# Mutating a nanobody against the regulatory protein MunI

A small protein rich in charged and polar side chains poses a difficult chemical problem. Its surface is well satisfied by water, so a binder must repay the water it displaces with close packing, hydrogen bonds and complementary charges. The target here was the regulatory protein MunI from Candidatus Roizmanbacteria, possibly a single domain of it. All structures and outcomes were predicted by a computer model, and none was measured.

Target sequence: MKYKHTYGRLGKEISRIRKAKDISQDNLAVNCNIDRSYLSEIEEGKANPSLKILCNIADGLNIQISQLFINI

Starting nanobody: QVQLVESGGGSVQAGGSLRLSCAASGSTSSIKTMAWFRQAPGKGREGVAVIGRKTNYADAVKGRFTISQDNAKNTLYLQMNSLKPEDTAMYYCAADIFRITGTYPYELDLYNYWGQGTQVTVSS

Folding the sequences together gives this model.
Amino acid sequence: MKYKHTYGRLGKEISRIRKAKDISQDNLAVNCNIDRSYLSEIEEGKANPSLKILCNIADGLNIQISQLFINI
Amino acid sequence: QVQLVESGGGSVQAGGSLRLSCAASGSTSSIKTMAWFRQAPGKGREGVAVIGRKTNYADAVKGRFTISQDNAKNTLYLQMNSLKPEDTAMYYCAADIFRITGTYPYELDLYNYWGQGTQVTVSS
């Protein structure tokens, strides 16, 4: 898969910030209007989320979307 | 949504004291975590103290600095006693609408709101 490591790093960053802010996958998924299982796939780097989904995730984490990419 | 303005910086001789203030305005009822960070010349920004669910201090300032807040005035304070030249830095107020937990609450990207900073200079 051509971009496998990029999705993996992105998913790890989402997971790191979510956990550091004490936000459950269930709560973030509800705020983003996505299934918790889909959020889990995103965090594991196994999904190809759209920019719209990433913007919603960033809003749900109370960060600028650029912060998801700082450590990539 | 949230604006932070620091004040109370200045110059002091080693052994002296300063009290920093951070006034929060805007959607302040949503704030769950506030913190002080600092940045010395030529160095990265580092955590000093965090007040949220629990109060945490960086090792370098434990016993000398005290973080507190006045919720009625939406103001965060940093009382700095026994100041040393190595405390010289720009001091920043930071905040977020989530409780920040875990063993390392000083990662910069966990905080969405930042003040512009106030300078503290400690001379020997």
């Amino acid at each position: 898969m051509k971009y496998k490591h990029t999705y993996g790093r992105l998913g790890k960053e989402i997971s790191r910030i979510r956990k550091a802010k004490d936000i459950s996958q269930d709560n973030l998924a509800v705020n983003c209007n996505i299934d918790r299982s889909y959020l889990s796939e995103i965090e594991e780097g196994k999904a190809n989320p759209s920019l719209k989904i990433l913007c919603n995730i960033a809003d749900g984490l109370n960060i600028q979307i650029s912060q998801l990419f700082i450590n990539i | 949504q949230v604006q932070l303005v620091e004040s109370g910086g200045g110059s002091v001789q080693a052994g002296g004291s300063l009290r920093l203030s951070c006034a929060a305005s805007g959607s302040t009822s949503s704030i769950k975590t506030m913190a002080w960070f600092r940045q010395a010349p030529g160095k990265g920004r580092e955590g000093v103290a965090v007040i949220g669910r629990k109060t945490n201090y960086a090792d370098a300032v434990k016993g000398r600095f005290t973080i507190s807040q006045d919720n009625a005035k939406n103001t965060l304070y940093l009382q700095m006693n026994s100041l040393k030249p190595e405390d010289t830095a720009m001091y920043y107020c930071a905040a977020d609408i989530f409780r920040i937990t875990g063993t390392y609450p000083y990662e910069l990207d966990l905080y969405n709101y930042w003040g512009q900073g106030t300078q503290v200079t400690v001379s020997s």

Residues are numbered sequentially along each chain, without an antibody numbering scheme. All mutations were in the nanobody, in its third complementarity-determining region (CDR3) unless stated otherwise. Each variant was made from the incumbent, the best design up to that point, and compared with it. The first incumbent was the starting nanobody, which could not be placed reliably on the target.

## Variant 1: p.Phe98Leu, p.Ile100Glu and p.Leu110Thr

These mutations removed an aromatic ring and made two aliphatic positions polar, where no partners had been established. The modelled interface deteriorated, and placement remained uncertain. Lost nonpolar surface may have contributed.

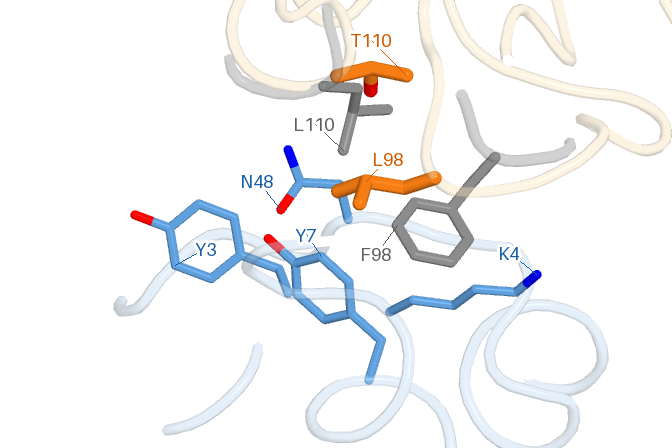
Positions of p.Phe98Leu and p.Leu110Thr with target Tyr3, Lys4, Tyr7 and Asn48, the old binder overlaid on the new pose; old side chains are gray, new ones orange and target residues blue. Dashes in these pictures mark polar contacts in a single prediction; the discussion ignores those that don't recur across predictions.

## Variant 2: p.Asp96Glu, p.Phe98Asn and p.Asn112Gly

An acid was lengthened, a ring became an amide and another amide was removed, all at positions without known contacts. The variant came out behind in the prediction, with no dependable pose to explain why.

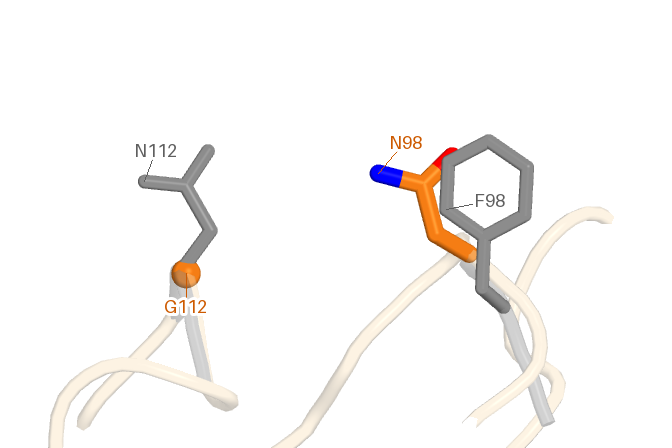
Positions of p.Phe98Asn and p.Asn112Gly, with no target residue near enough to draw.

## Variant 3: p.Lys54Ser, p.Phe98Gly and p.Asn112Gln

CDR2 lost a positive charge, while CDR3 lost a ring and gained a longer amide. The original residues had no assignable partners. Together the mutations were expected to hurt, and the binding geometry stayed unresolved.

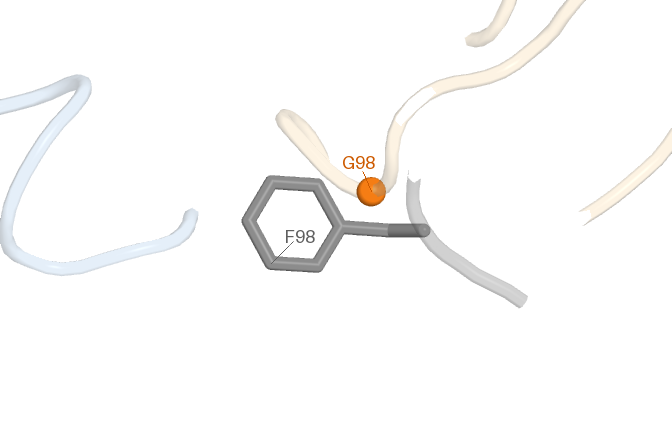
The site of p.Phe98Gly, with no target residue within drawing range.

## Variant 4: p.Ile97Thr and p.Phe98Trp

Two neighbours without defined contacts acquired a hydroxyl and a larger ring, respectively. The pair fell behind in the prediction. Added aromatic surface did not settle the pose in this setting.

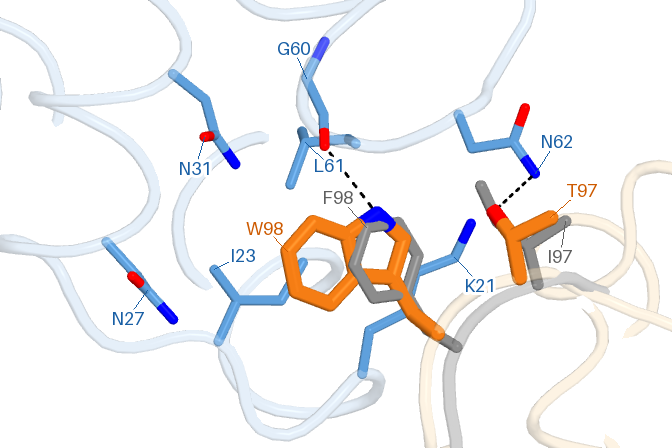
Mutations p.Ile97Thr and p.Phe98Trp, shown with target residues including Lys21, Ile23, Leu61 and Asn62.

## Variant 5: p.Phe98Asp, p.Thr101Glu and p.Asp109Ala

Two acids were introduced and one removed, again where no contacts were known. The modelled interface worsened, and no trustworthy arrangement emerged from the redistributed charge.

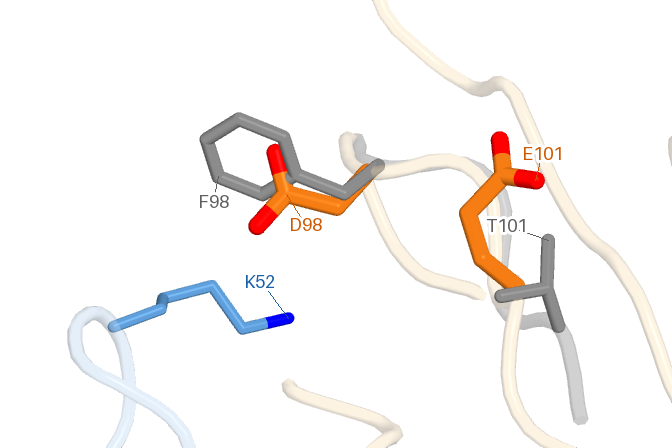
Positions of p.Phe98Asp and p.Thr101Glu, shown with target Lys52.

## Variant 6: p.Ile100Glu, p.Glu107Thr and p.Leu110Asn

This combination moved an acid along the loop and replaced a leucine with an amide, at positions whose partners were unknown. It was predicted to hurt and gave no reliable pose. As in variant 1, positions 100 and 110 had both become polar, a possible common cause.

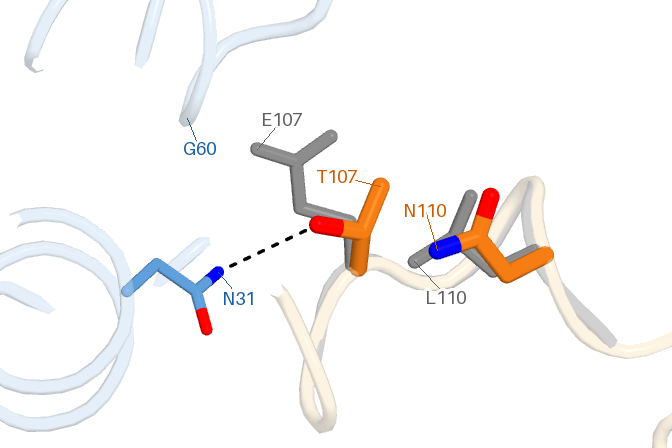
Positions of p.Glu107Thr and p.Leu110Asn, shown with target Asn31 and Gly60.

## Variant 7: p.Ile97Thr

Ile97, which had no established partner, was replaced on its own by the similarly branched threonine. The prediction was essentially unchanged and the pose still uncertain, so the mutation was not kept. By comparison, the setback in variant 4 appeared to require the tryptophan.

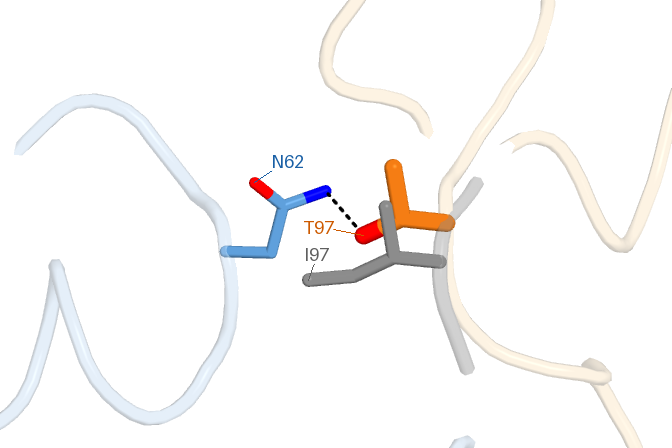
Mutation p.Ile97Thr, shown with target Asn62.

## Variant 8: p.Thr101Asn and p.Tyr113Val

A hydroxyl side chain became an amide and an aromatic one became aliphatic; neither had known contacts. This variant trailed the incumbent in the prediction, for reasons its uncertain placement could not reveal.

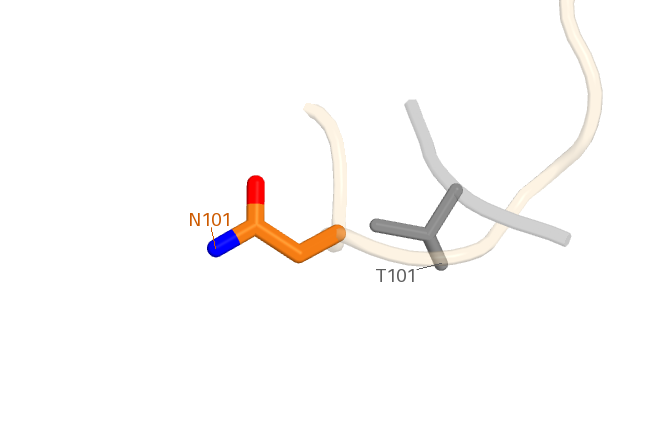
The site of p.Thr101Asn, with no target residue close enough to show.

## Variant 9: p.Phe98Gly, p.Arg99Val and p.Asn112Gln

Two mutations from variant 3 returned, now with the loss of an arginine, all at positions lacking defined partners. The modelled interface deteriorated, without a credible pose. Every variant that had shrunk Phe98 had fared worse, though always with accompanying mutations.

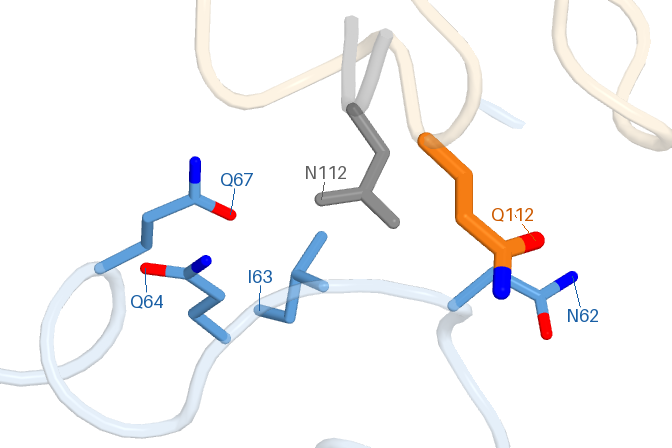
Mutation p.Asn112Gln, shown with target Asn62, Ile63, Gln64 and Gln67.

## Variant 10: p.Tyr113His

Tyr113, with no identifiable target contact, received a smaller, more polar ring. This alone was expected to hurt, and the starting nanobody remained the incumbent. Together with variant 8, it suggested a preference for tyrosine here, although no reliable pose showed why.

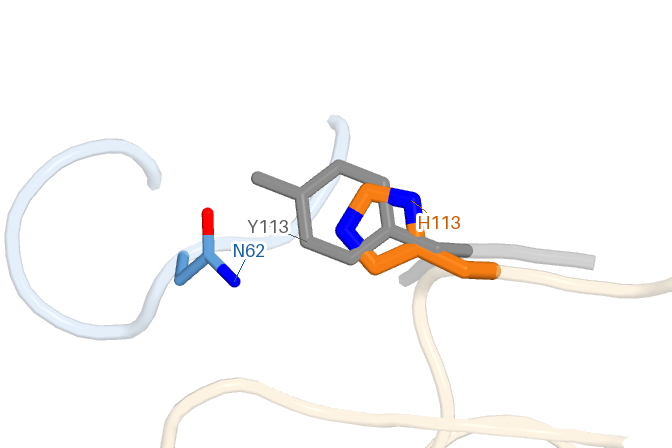
Mutation p.Tyr113His, shown with target Asn62.

## Variant 11: p.Phe98Trp and p.Pro105Gly

The larger ring was now paired with removal of a proline; neither original residue had assignable contacts. The modelled interface improved greatly, and this variant became the incumbent.

A well-defined pose appeared. Trp98 lay against target Lys21, Ile23 and Leu61 and hydrogen-bonded to the backbone of target Gly60. Indole suits such a patch, offering a broad face to aliphatic carbons and an NH to a carbonyl. Gly105 made no persistent contact, but may have freed the loop to adopt a suitable shape. Since tryptophan had not helped in variant 4 and glycine was never tested alone, the gain belonged to the pair.

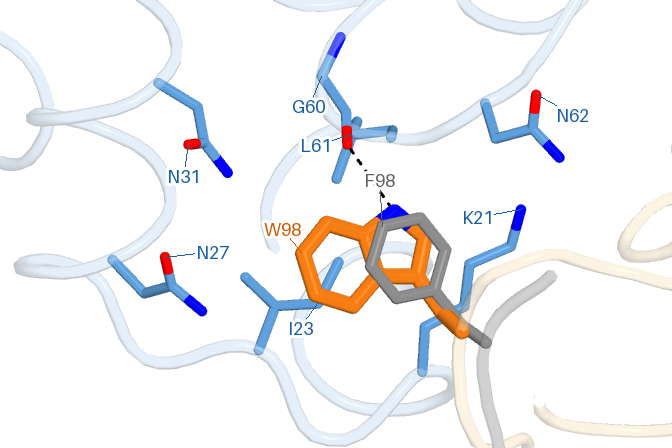
Mutation p.Phe98Trp, shown with target residues including Lys21, Ile23, Gly60 and Leu61.

## Variant 12: p.Tyr104Arg, p.Glu107Ile and p.Leu110Tyr

In the incumbent, Tyr104 rested on target Ala20 and Glu107 formed a salt bridge with target Arg16. Leu110 contacted target Ile17, Ala20 and Lys21, with a backbone hydrogen bond to that lysine. Replacing all three put the variant far behind in the prediction, and the defined pose was lost. Removing an acid and adding a base near target Arg16 was a plausible cause, as was crowding at position 110.

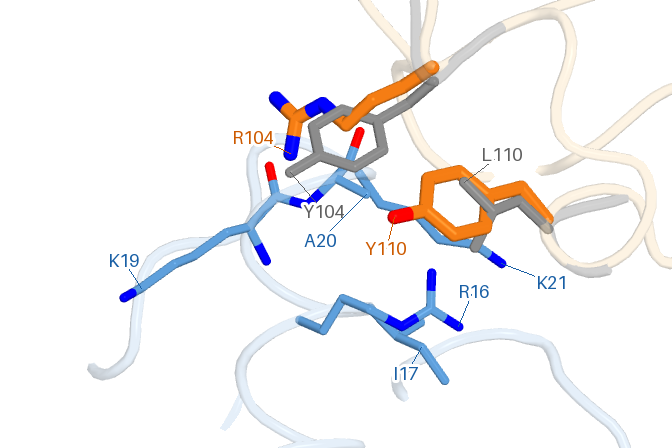
Mutations p.Tyr104Arg and p.Leu110Tyr, overlaid on the earlier pose with target Arg16, Ile17, Lys19, Ala20 and Lys21.

## Variant 13: p.Arg99Met, p.Leu108Ala and p.Asp109Glu

Arg99 only grazed target Ala20, Lys21 and Asp22, and Leu108 had no lasting contact. Asp109 formed a salt bridge with target Arg16 and packed and hydrogen-bonded against target Gln67, but lay near the like-charged target Glu13. The variant came out ahead in the prediction, and all three mutations were carried forward.

Met99 and Ala108 remained as peripheral as their predecessors, while Glu109 kept only the packing on target Gln67. Elsewhere, binder Arg53 gained a salt bridge to target Asp22, while binder Thr101 and Leu110 stopped packing on target Asp22 and Lys21, respectively. Relieved repulsion and the new salt bridge may have outweighed the losses, but no single mutation could be credited.

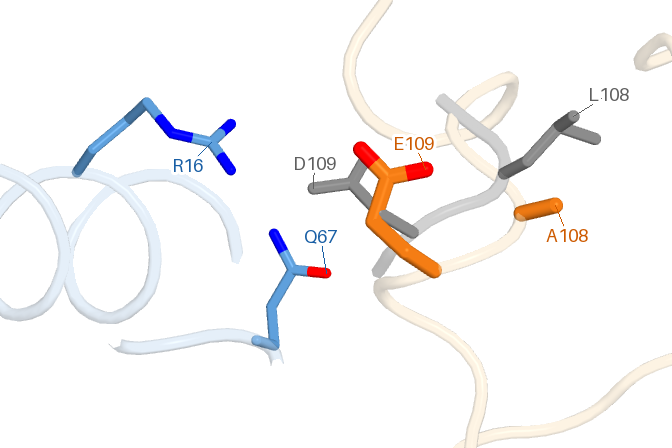
Mutations p.Leu108Ala and p.Asp109Glu, shown with target Arg16 and Gln67.

## Variant 14: p.Asp96Ser, p.Trp98Leu and p.Leu110Ile

Asp96 formed a salt bridge with target Lys21 and packed and hydrogen-bonded against target Asn62. Trp98 occupied its patch beside that lysine, and Leu110 touched target Ile17 while its backbone bonded to the same lysine. With these replaced, the modelled interface deteriorated sharply and no reliable pose survived. Three partners of target Lys21 had changed at once, which probably dismantled a central part of the interface.

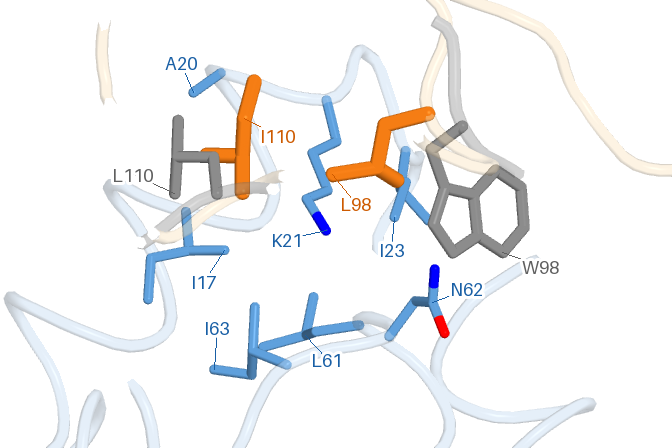
Mutations p.Trp98Leu and p.Leu110Ile, overlaid on the earlier pose with target residues including Ile17, Lys21, Ile23 and Leu61.

## Variant 15: p.Ile97Phe and p.Tyr104Glu

Ile97 lay against target Asn62, and Tyr104 covered target Ala20. Their replacement was expected to hurt severely, and placement became uncertain. Phenylalanine may have been too bulky, while glutamate would poorly cover an alanine methyl group. Charges of both signs had now fared badly at position 104, though neither was tested alone.

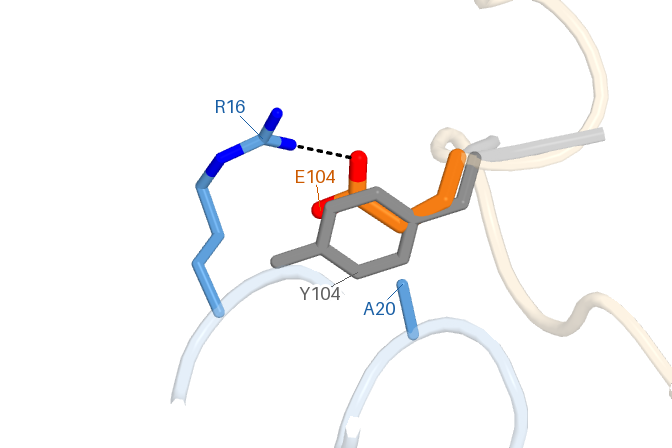
Mutation p.Tyr104Glu, shown with target Arg16 and Ala20.

## Variant 16: p.Glu107Tyr, p.Glu109His and p.Leu110Trp

Rings replaced three residues: Glu107, paired with target Arg16; Glu109, resting on target Gln67; and Leu110, contacting target Ile17 and Lys21. The variant fell far behind in the prediction and lacked a dependable pose. Like variant 12, it removed the salt-bridging acid and enlarged position 110, and either could have been responsible.

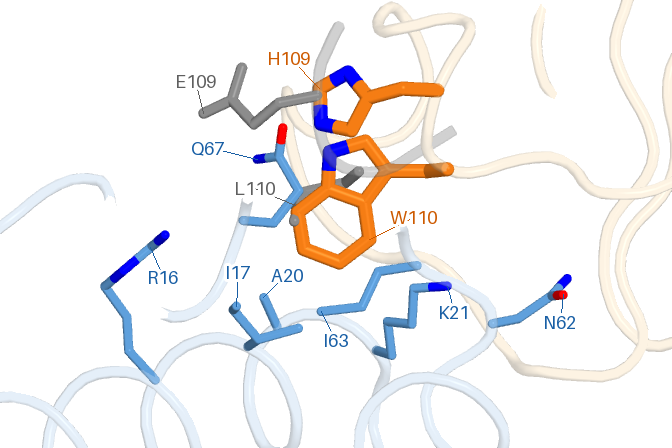
Mutations p.Glu109His and p.Leu110Trp, shown with target residues including Arg16, Ile17, Lys21 and Gln67.

## Variant 17: p.Ile97Thr, p.Gly102Ala and p.Asn112Lys

Ile97 and Asn112 both packed against target Asn62, and Asn112 also hydrogen-bonded to it and to target Gln64. Gly102 had no steady partner. The modelled interface improved, making this variant the incumbent.

Thr97 now hydrogen-bonded to target Asn62, Lys112 retained only packing there, and Ala102 made no steady contact. Binder Trp98 gained packing on target Asn62, and Leu110 regained it on target Lys21. Threonine had made no difference in variant 7, so its hydroxyl may have been useful only once the loop was positioned, although the accompanying mutations could also explain the gain.

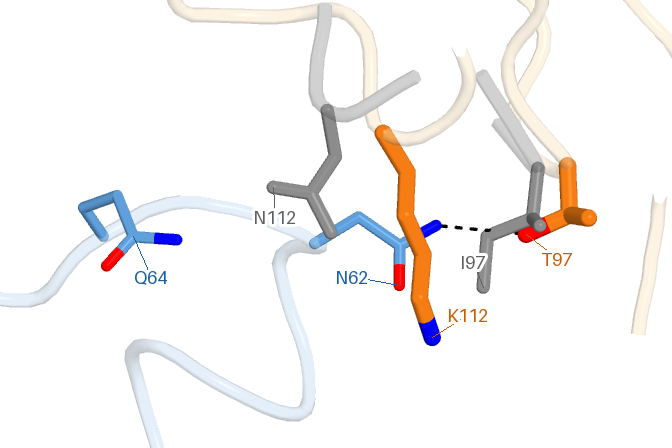
Mutations p.Ile97Thr and p.Asn112Lys, shown with target Asn62 and Gln64.

## Variant 18: p.Glu109Ser

Glu109, which packed against target Gln67, was shortened to serine. This single mutation came out ahead in the prediction and was retained. Ser109 hydrogen-bonded to target Gln67, as aspartate once had, but carried no charge to repel target Glu13. A small, neutral polar group therefore seemed to suit this position.

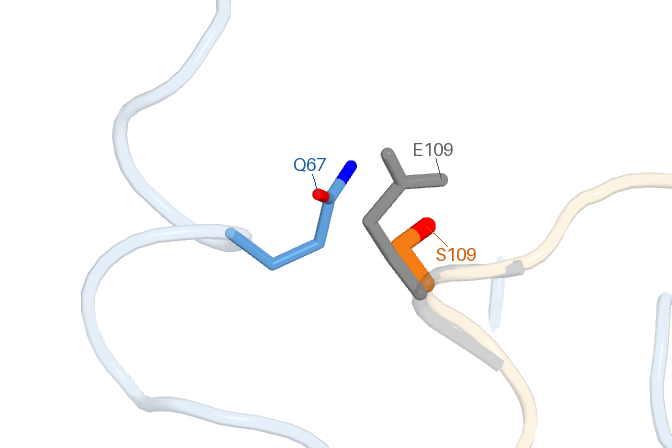
Mutation p.Glu109Ser, shown with target Gln67.

## The resulting design

Variant 18 was the best design overall, far ahead of the start in the prediction and with a confidently modelled interface. It carried p.Ile97Thr, p.Phe98Trp, p.Arg99Met, p.Gly102Ala, p.Pro105Gly, p.Leu108Ala, p.Asp109Ser and p.Asn112Lys.

Final nanobody: QVQLVESGGGSVQAGGSLRLSCAASGSTSSIKTMAWFRQAPGKGREGVAVIGRKTNYADAVKGRFTISQDNAKNTLYLQMNSLKPEDTAMYYCAADTWMITATYGYEASLYKYWGQGTQVTVSS

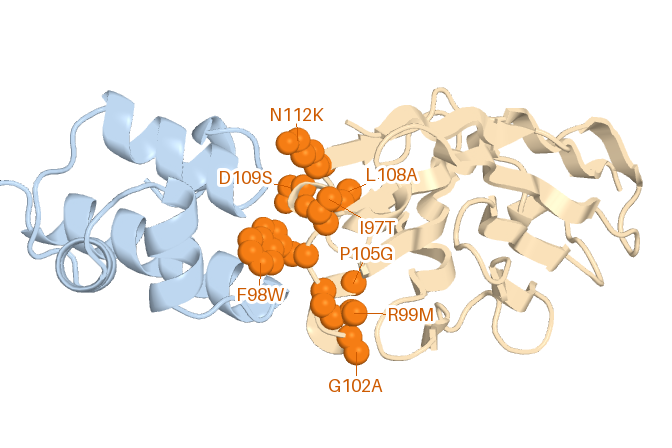
The whole final complex, with the target pale blue, the binder pale orange and side chains differing from the start as orange spheres.

## What the predictions favored at this site

The predictions favored a CDR3 that surrounded target Lys21. Binder Asp96 paired with its charge, while Trp98, Ile100 and Leu110 packed against it. Trp98 also reached target Ile23, Asn27 and Asn62 and bonded to the Gly60 backbone; it succeeded alongside a flexible glycine at binder position 105. Along the target helix bearing that lysine, Leu110 covered Ile17, Tyr104 covered Arg16 and Ala20, Glu107 paired with Arg16, and Thr101 bonded to the Ala20 backbone.

Small hydroxyl side chains suited the target's amides, with Thr97 at Asn62, where Asp96 and Lys112 also made contact, and Ser109 at Gln67. Only the serine's predicted benefit was isolated.

The predictions disfavored combinations that removed the acids at binder positions 96 or 107, shrank position 98, charged position 104, or put rings at positions 97 or 110. These warnings came from multiple mutations, so they applied more securely to the combinations than to any one residue.